# Swaps in a minibinder against an expansin

The target was an expansin from Mesangiospermae.

Target sequence: MATRFVLLLILVSIASEYDGAAAATWSSAHATFYGGSDASGTMGGACGYGNLYNDGYGINNAALSTALFNSGKSCGACYQIVCDSRKVPQWCLKGTYITITATNYCPPNNNLPSDNGGWCNPPRQHFDMSQPAYEKIAIYRAGIVPILYRR

Starting minibinder: EIGGYLVVEYFDEGKRYVIVISPEGNIVYEIEFDPRTKIVTIYDVEEDKTYTFHTKSREFREYLRELQ

A model of the two together, with the target as the first chain:
């Protein structure tokens, strides 16, 4: 019942207001992971939070590339992330999303190509997620997946 | 977000995509709209069925009426 109503609203929006809609949309980025399977290596990030096992932040965190980090102004911001299952259905855990907290900076690596190891090089939008958070939305073996995010 | 459903809308290669995720965290619809052709495609995950319409067609208007 509610499911059909949501579909109806979306389809009416598509049919009647497509060319004029300035609706907030999700943005594309990519995600990798770091910090180990228990997220212990994600402590002590550039945002200065230290031990993230404490209240409020937990292990669901990410290091943001330069394009997203906004010179530290993104610290503490929460992002909803879904794996882009249309592009990589074999690597995404379908029907899942995660909310992460920005706790760290993922710096550029000018020694590597932006599409091969330099995942955080400007202008790329990249989340280097704690491994447990990444594994909520994607298969570990993929290593890197395209994602959709919203702040 | 509508009624506890997450609506993920984005644009890619000139097409509009919408993913609808239930409060339980399951994808329930995947929608693609091509504004150049006016063709909308709806994949209903529970039914495992795909519906394709031109948005100005009588068939689309009838489909919308059935959703009410």
């Amino acid at each position: 019942m509610a499911t059909r109503f949501v579909l109806l609203l979306i389809l009416v929006s598509i049919a009647s207001e497509y060319d004029g809609a300035a609706a907030a949309t999700w943005s594309s980025a990519h995600a990798t992971f770091y910090g180990g399977s228990d997220a212990s290596g994600t402590m002590g990030g550039a945002c200065g939070y230290g031990n993230l096992y404490n209240d409020g932040y937990g292990i669901n965190n990410a290091a943001l590339s330069t394009a997203l980090f906004n010179s530290g102004k993104s610290c503490g911001a929460c992002y909803q992330i879904v794996c882009d299952s249309r592009k990589v259905p074999q690597w995404c855990l379908k029907g899942t999303y995660i909310t992460i907290t920005a706790t760290n900076y993922c710096p550029p690596n000018n020694n590597l190509p932006s599409d091969n190891g330099g995942w955080c090089n400007p202008p790329r939008q990249h989340f280097d997620m704690s491994q447990p958070a990444y594994e909520k939305i994607a298969i570990y073996r993929a290593g890197i997946v395209p994602i959709l995010y919203r702040r | 977000e509508i009624g506890g459903y997450l609506v993920v809308e984005y644009f890619d290669e000139g097409k509009r995509y919408v993913i609808v995720i239930s409060p339980e965290g399951n994808i329930v619809y995947e929608i693609e709209f091509d504004p150049r052709t006016k063709i909308v495609t709806i994949y209903d995950v529970e039914e495992d069925k795909t519906y394709t319409f031109h948005t100005k067609s009588r068939e689309f208007r009838e489909y919308l009426r059935e959703l009410q």

All structures and effects on binding described here were computed, not measured, and reflect how a structure prediction model judged each interface.

## 1. V7F + P35Y

Swapping V7F + P35Y into the starting design was predicted to impair binding. In the binder's first strand, V7 had rested against target I10, and the larger phenylalanine reached target V6 as well. Loop residue P35 had no steady contact, and tyrosine only grazed target E17 and D19. Binder I31 lost target L7 and binder L67 lost target R4, so the added bulk may have unsettled the fit. The starting design remained the working design.

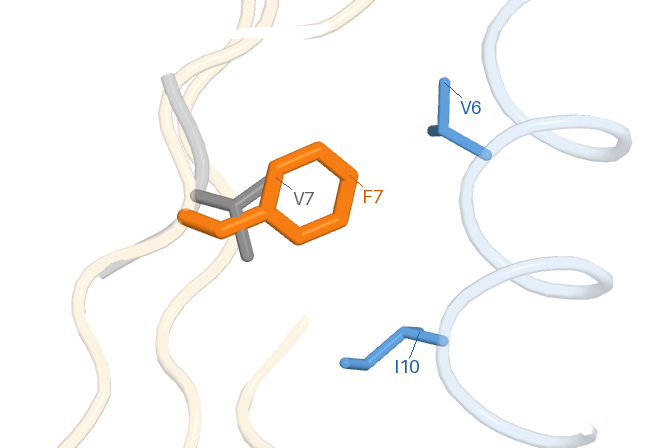
V7F beside target V6 and I10, with the old side chain in gray, the new one in orange and target residues in blue. Here and below, any dashes link polar atoms that lie close in one sampled model; a bond that most other predictions lack is treated as absent in the text.

## 2. D12W + E30Y

With D12W + E30Y, the binder was predicted to bind far worse. D12, in the first strand, had formed a salt bridge with target R86, while E30, in the third, only brushed target S85. The variant could not be placed reliably, leaving its contacts unknown. Losing the charge partner of R86 was a plausible cause, though neither swap was tested alone. Both were dropped.

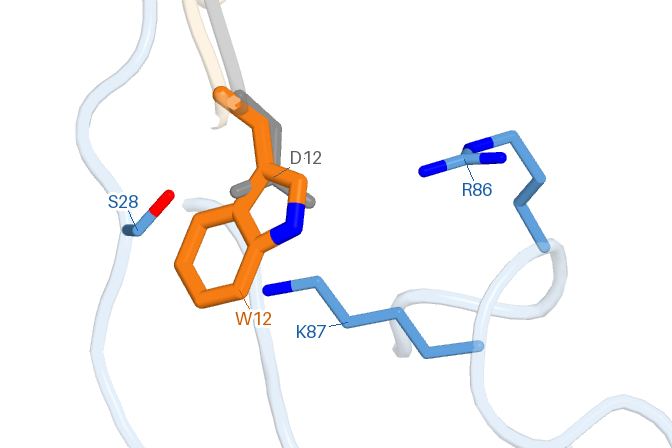
D12W with target S28, R86 and K87.

## 3. F33H

F33H left predicted binding about the same. This third-strand position lay against target I14 with either ring, suggesting that the smaller, more polar histidine could cover the same patch. The working design kept phenylalanine.

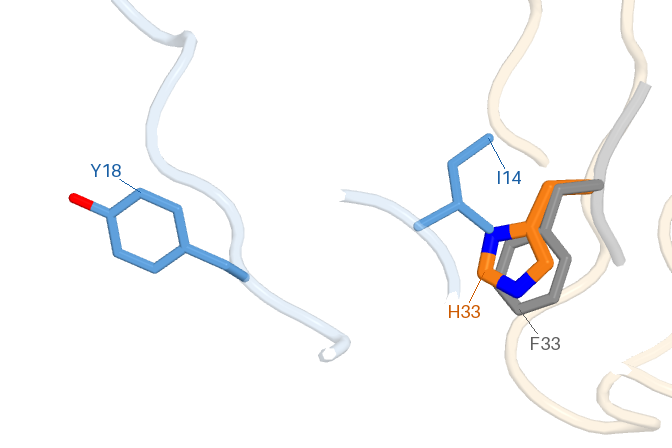
F33H with target I14 and Y18.

## 4. L67D

The predicted effect of L67D was negative. Near the end of the binder's helix, L67 had nestled against target R4, L7 and L8. No dependable pose emerged with aspartate, but a short, charged side chain would be a poor cover for those leucines. L67 stayed.

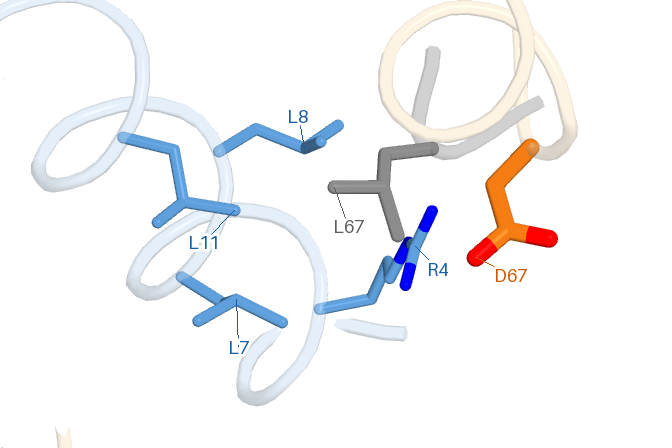
L67D with target R4, L7, L8 and L11.

## 5. E9R

E9R was predicted to improve binding. Both glutamate and arginine at this first-strand position made a backbone-to-backbone hydrogen bond with target W26. Elsewhere, binder T55 met target A15 and binder V8 lost target L148. A positive charge might have suited the target's acidic E17 and D19, but R9 bridged to neither, and the contacts did not explain the gain. E9R entered the working design.

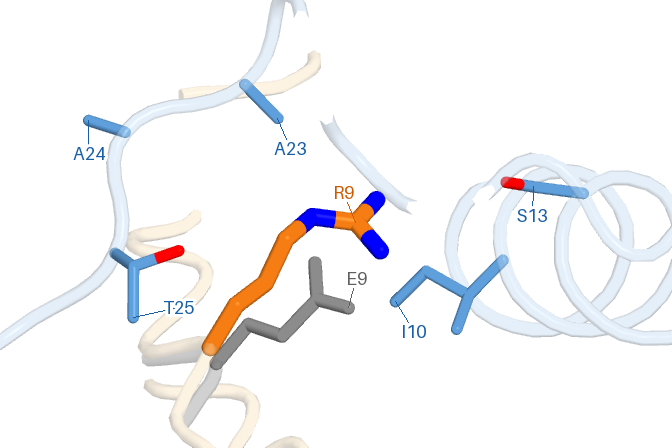
E9R with target I10, S13, A23, A24 and T25.

## 6. R9P + F11K

The R9P + F11K variant was predicted to bind worse. Proline kept a backbone hydrogen bond with target W26 and touched both that residue and target A24. Further along the strand, F11 had leaned on target T25, which lysine hardly reached. Proline lacks an amide hydrogen and often strains a strand, while lysine offers no flat face, so either could have contributed. Neither was kept.

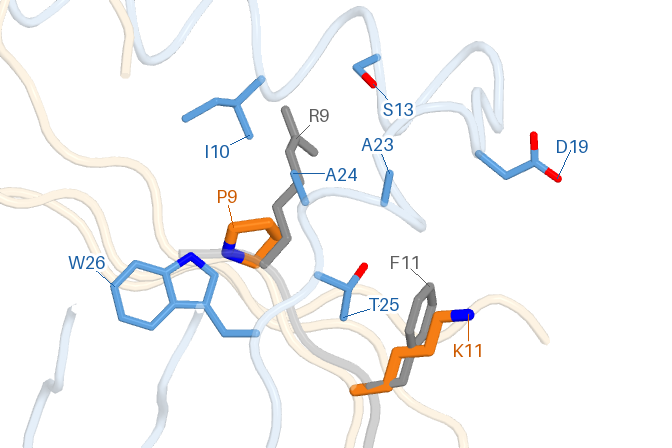
R9P + F11K with target I10, S13, D19, A23, A24, T25 and W26.

## 7. Y17D + L67F

Y17D + L67F had a strongly negative predicted effect. Y17, in the second strand, had lain against target R86. Aspartate made no lasting contact despite its complementary charge, and binder D12 also lost its salt bridge to that arginine. F67 retained the leucine's contacts with target R4, L7 and L8. The disruption around R86 looked the likelier cause, although a poor fit of F67 could not be excluded. The pair was set aside.

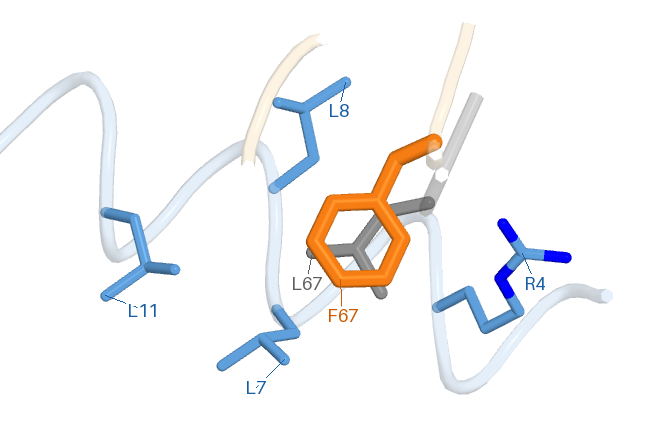
L67F with target R4, L7, L8 and L11.

## 8. R16E

Predicted binding was essentially unchanged by R16E. The second-strand arginine had skimmed target I14 and D19, and glutamate was similarly peripheral, near target I14, G20 and A23. Binder R9 gained hydrogen bonds to target S13 and the T25 backbone, while binder K38 lost its salt bridge to target E17 and binder F11 left target T25. Gains and losses may have cancelled, and the working design kept R16.

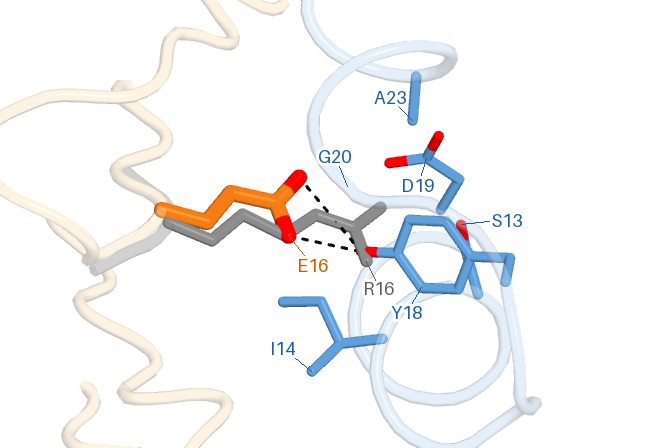
R16E with target S13, I14, Y18, D19, G20 and A23.

## 9. F11L + L67D

Combining F11L + L67D was predicted to impair binding severely. L11 made only glancing contact with target T25, where phenylalanine had rested. D67 formed a salt bridge with target R4 but abandoned target L7 and L8, and binder E66 lost its backbone hydrogen bond to R4. Together with round 4, this suggested that a charge pair could not replace nonpolar contact here. Both swaps were discarded.

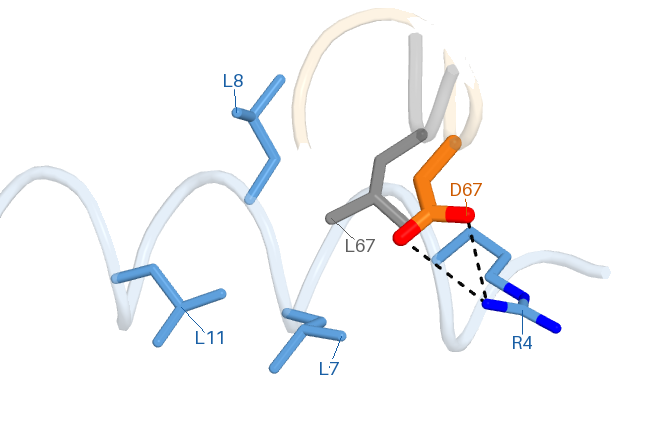
L67D with target R4, L7, L8 and L11.

## 10. I31R

I31R was predicted to bind much worse. From the third strand, I31 had sat against target L7 and L11. Arginine gave up L7, touched target I10 and L11, hydrogen-bonded to the I10 backbone and formed a salt bridge with target E17. Meanwhile binder Y5 lost its hydrogen bond to target T3, and binder V7 and V28 lost target I10 and T3, respectively. A long, charged residue in this nonpolar patch probably shifted the target helix at a cost the new bonds could not repay. I31 was retained.

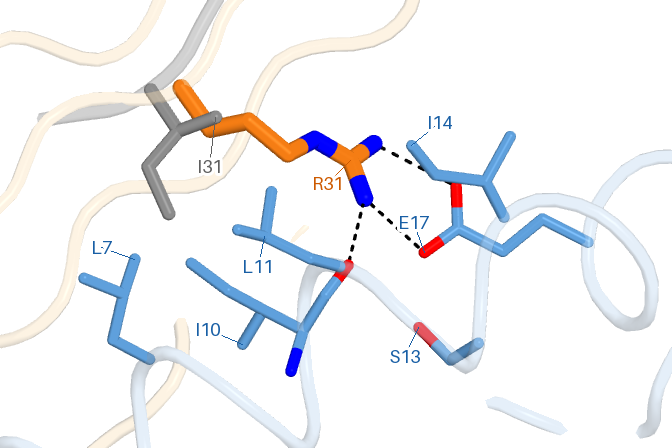
I31R with target L7, I10, L11, S13, I14 and E17.

## 11. V8M + I21F

For V8M + I21F, the predicted effect was sharply negative. In the first strand, methionine extended the valine's contact with target W26 to target V82 and L148. In the second, phenylalanine added target V82 to the isoleucine's contact with target Y97. However, binder Y10 lost its hydrogen bond to target R86, and binder F11 lost target T25. Larger side chains converging on V82 may have crowded the site and displaced the first strand. Neither went forward.

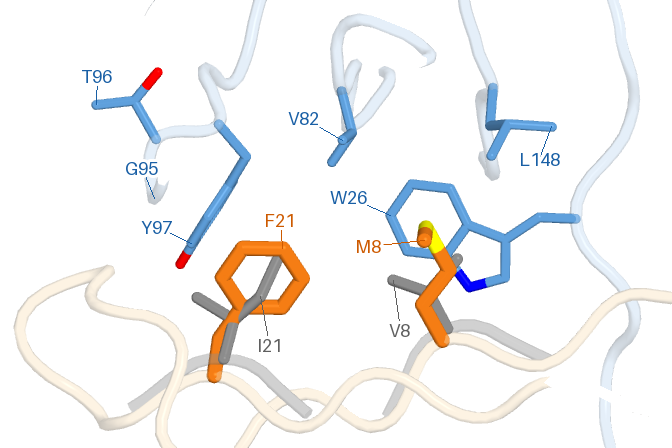
V8M + I21F with target W26, V82, G95, T96, Y97 and L148.

## 12. F11P

F11P made no appreciable difference to predicted binding. Proline lay against target T25 as phenylalanine had, while binder V8 gained target L148 and binder Y10 gained target W26. An aromatic ring therefore seemed unnecessary at position 11, even though the lysine and leucine tried earlier had scarcely reached T25. The working design kept F11.

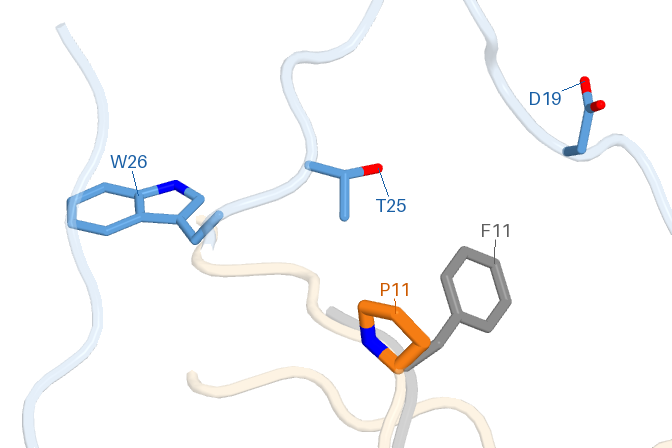
F11P with target D19, T25 and W26.

## 13. E1Q + I2M

The binder was predicted to bind better with E1Q + I2M. In its N-terminal loop, E1 had no stable partner and Q1 merely brushed target R150. I2 had touched target V6, and the longer, flexible methionine also reached target L9. Binder Y5 gained a hydrogen bond to the target T3 backbone, and binder V8 regained target L148. Fuller coverage of the target's nonpolar helix was a reasonable explanation, but the swaps were not separated. Both joined the working design.

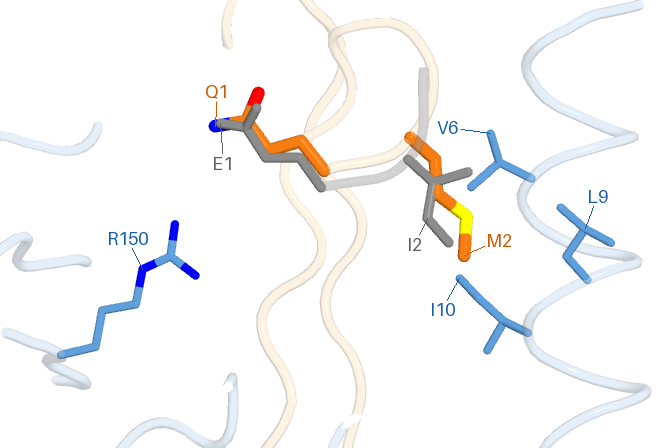
E1Q + I2M with target V6, L9, I10 and R150.

## 14. K38Y + T55W

The predicted effect of K38Y + T55W was neutral. K38, in the fourth strand, had formed a salt bridge with target E17, whereas tyrosine found no regular partner. At loop position 55, tryptophan preserved the threonine's contact with target A15 and added a hydrogen bond to the target L11 backbone. Binder R16 also gained hydrogen bonds to the backbone of target I14 and S16. These may have offset the lost bridge. The pair was not adopted.

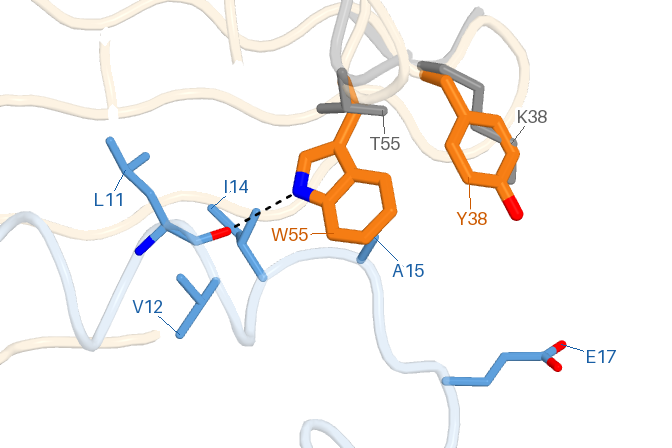
K38Y + T55W with target L11, V12, I14, A15 and E17.

## 15. R16E

Tried on the working design that now carried Q1 and M2, R16E was predicted to improve binding. Here R16 had formed a salt bridge with target D19, while glutamate only grazed target I14 and G20. Binder K38 also lost its bridge to target E17. In exchange, binder V7 gained a backbone hydrogen bond to target W26, and binder R9 hydrogen-bonded to target S13 and touched target A23.

The benefit may have come indirectly, through better seating of the first strand. Because round 8 showed a similar exchange without a gain, it seemed to depend on context that the contacts did not fully explain. R16E was carried forward.

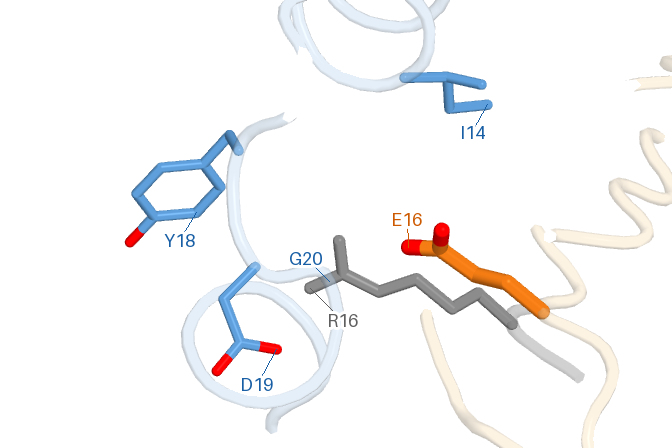
R16E with target I14, Y18, D19 and G20.

## 16. N26K + L64I

N26K + L64I had a positive predicted effect. Loop residue N26 had been at the fringe of target G95, and lysine made no consistent contact. In the binder's helix, isoleucine met target L8 and L11 just as leucine had. Binder L67 gained a backbone hydrogen bond to target R4, and binder I31 traded target L11 for I10. A subtle reseating of the helices was possible, but neither swap's own contacts accounted for the result. Both entered the working design.

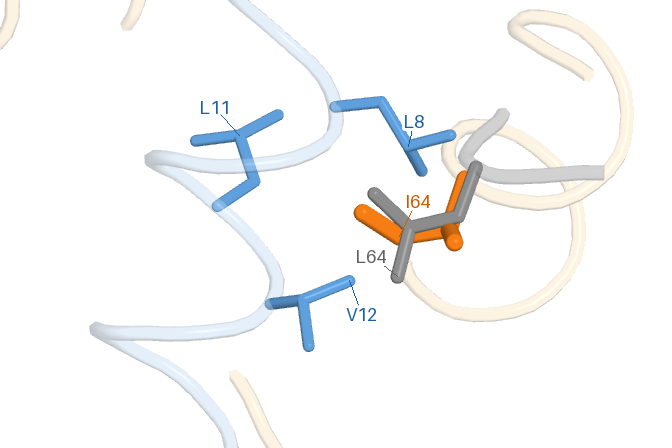
L64I with target L8, L11 and V12.

## 17. Y29K

With Y29K, the design was predicted to bind worse. The third-strand tyrosine had spanned target T3 and L7, and lysine held only L7. Binder V28 also lost target T3, binder I42 lost target L7, and binder F11 lost target A21. The broad ring probably supported the start of the target helix in a way a slender, charged chain could not. Y29 stayed.

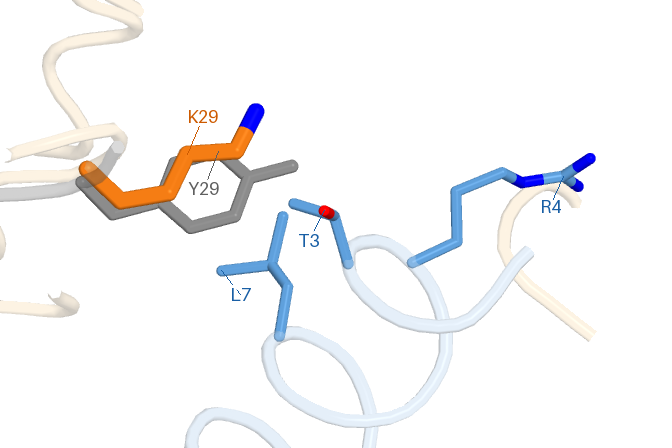
Y29K with target T3, R4 and L7.

## 18. I21S + T55I

I21S + T55I was predicted to impair binding greatly. Serine touched target G95 as I21 had, and position 55 stayed at the margin of target I14. The losses lay in the first strand, where binder L6, R9 and F11 parted from target W26, A24 and A21, respectively. Removing nonpolar bulk at position 21 may have left that neighboring strand less supported, but the swapped residues' own contacts gave no explanation. Both were dropped.

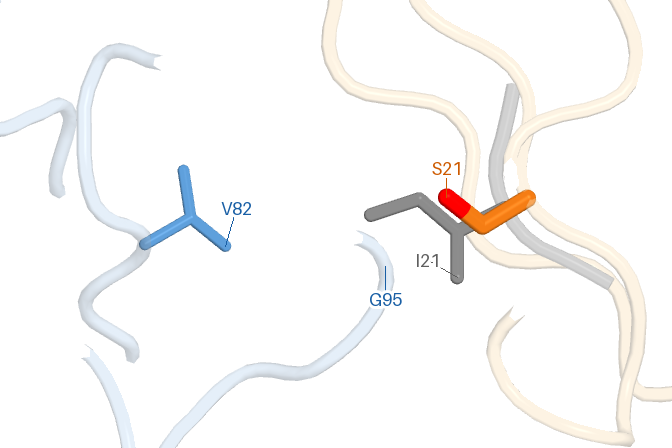
I21S with target V82 and G95.

## The resulting design and what the target favored

The best design was the one from round 16, carrying E1Q + I2M + E9R + R16E + N26K + L64I. It was predicted to bind far better than the start, with a confidently modelled interface.

Final sequence: QMGGYLVVRYFDEGKEYVIVISPEGKIVYEIEFDPRTKIVTIYDVEEDKTYTFHTKSREFREYIRELQ

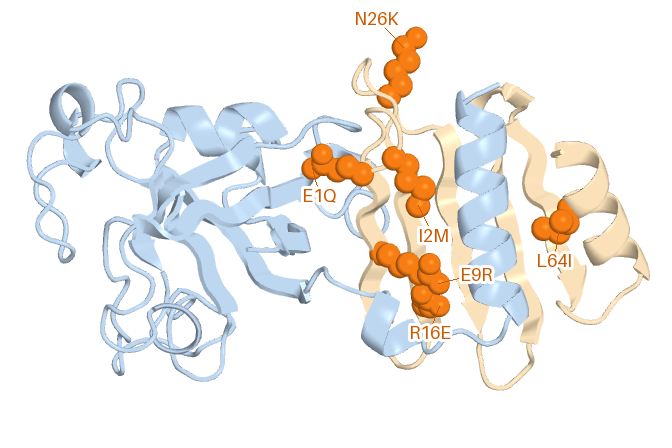
The final complex, with the target in pale blue, the binder in pale orange and side chains that differ from the start as orange spheres.

The predictions favored broad nonpolar coverage of the target's N-terminal helix, especially V6, L7, L8, I10, L11 and I14. Binder M2, V7, V18, I31, I42, I64 and L67 supplied aliphatic surface, with rings at Y5, Y29, F33, F60 and Y63. Histidine was tolerated at position 33. Charged replacements at binder positions 29, 31 and 67 were disfavored, even when they formed salt bridges.

The binder's first strand carried much of the remaining interface. The predictions favored arginine at position 9, which in the final model hydrogen-bonded to target S13 and paired its backbone with target T25 and W26. Nonpolar binder L6, V8 and Y10 covered target W26, Y97, V82 and L148. Binder V8 and I21 appeared best left medium-sized and nonpolar, although that evidence came only from paired swaps.

Around target R86, the favored arrangement was an acid at binder position 12, which also bridged to target K87, flanked by aromatic Y10 and Y17. Both pairs that replaced D12 or Y17 were predicted to bind far worse. Salt bridges to target E17 and D19 appeared more negotiable, and the predictions did not favor gaining them at the expense of helix coverage or strand pairing.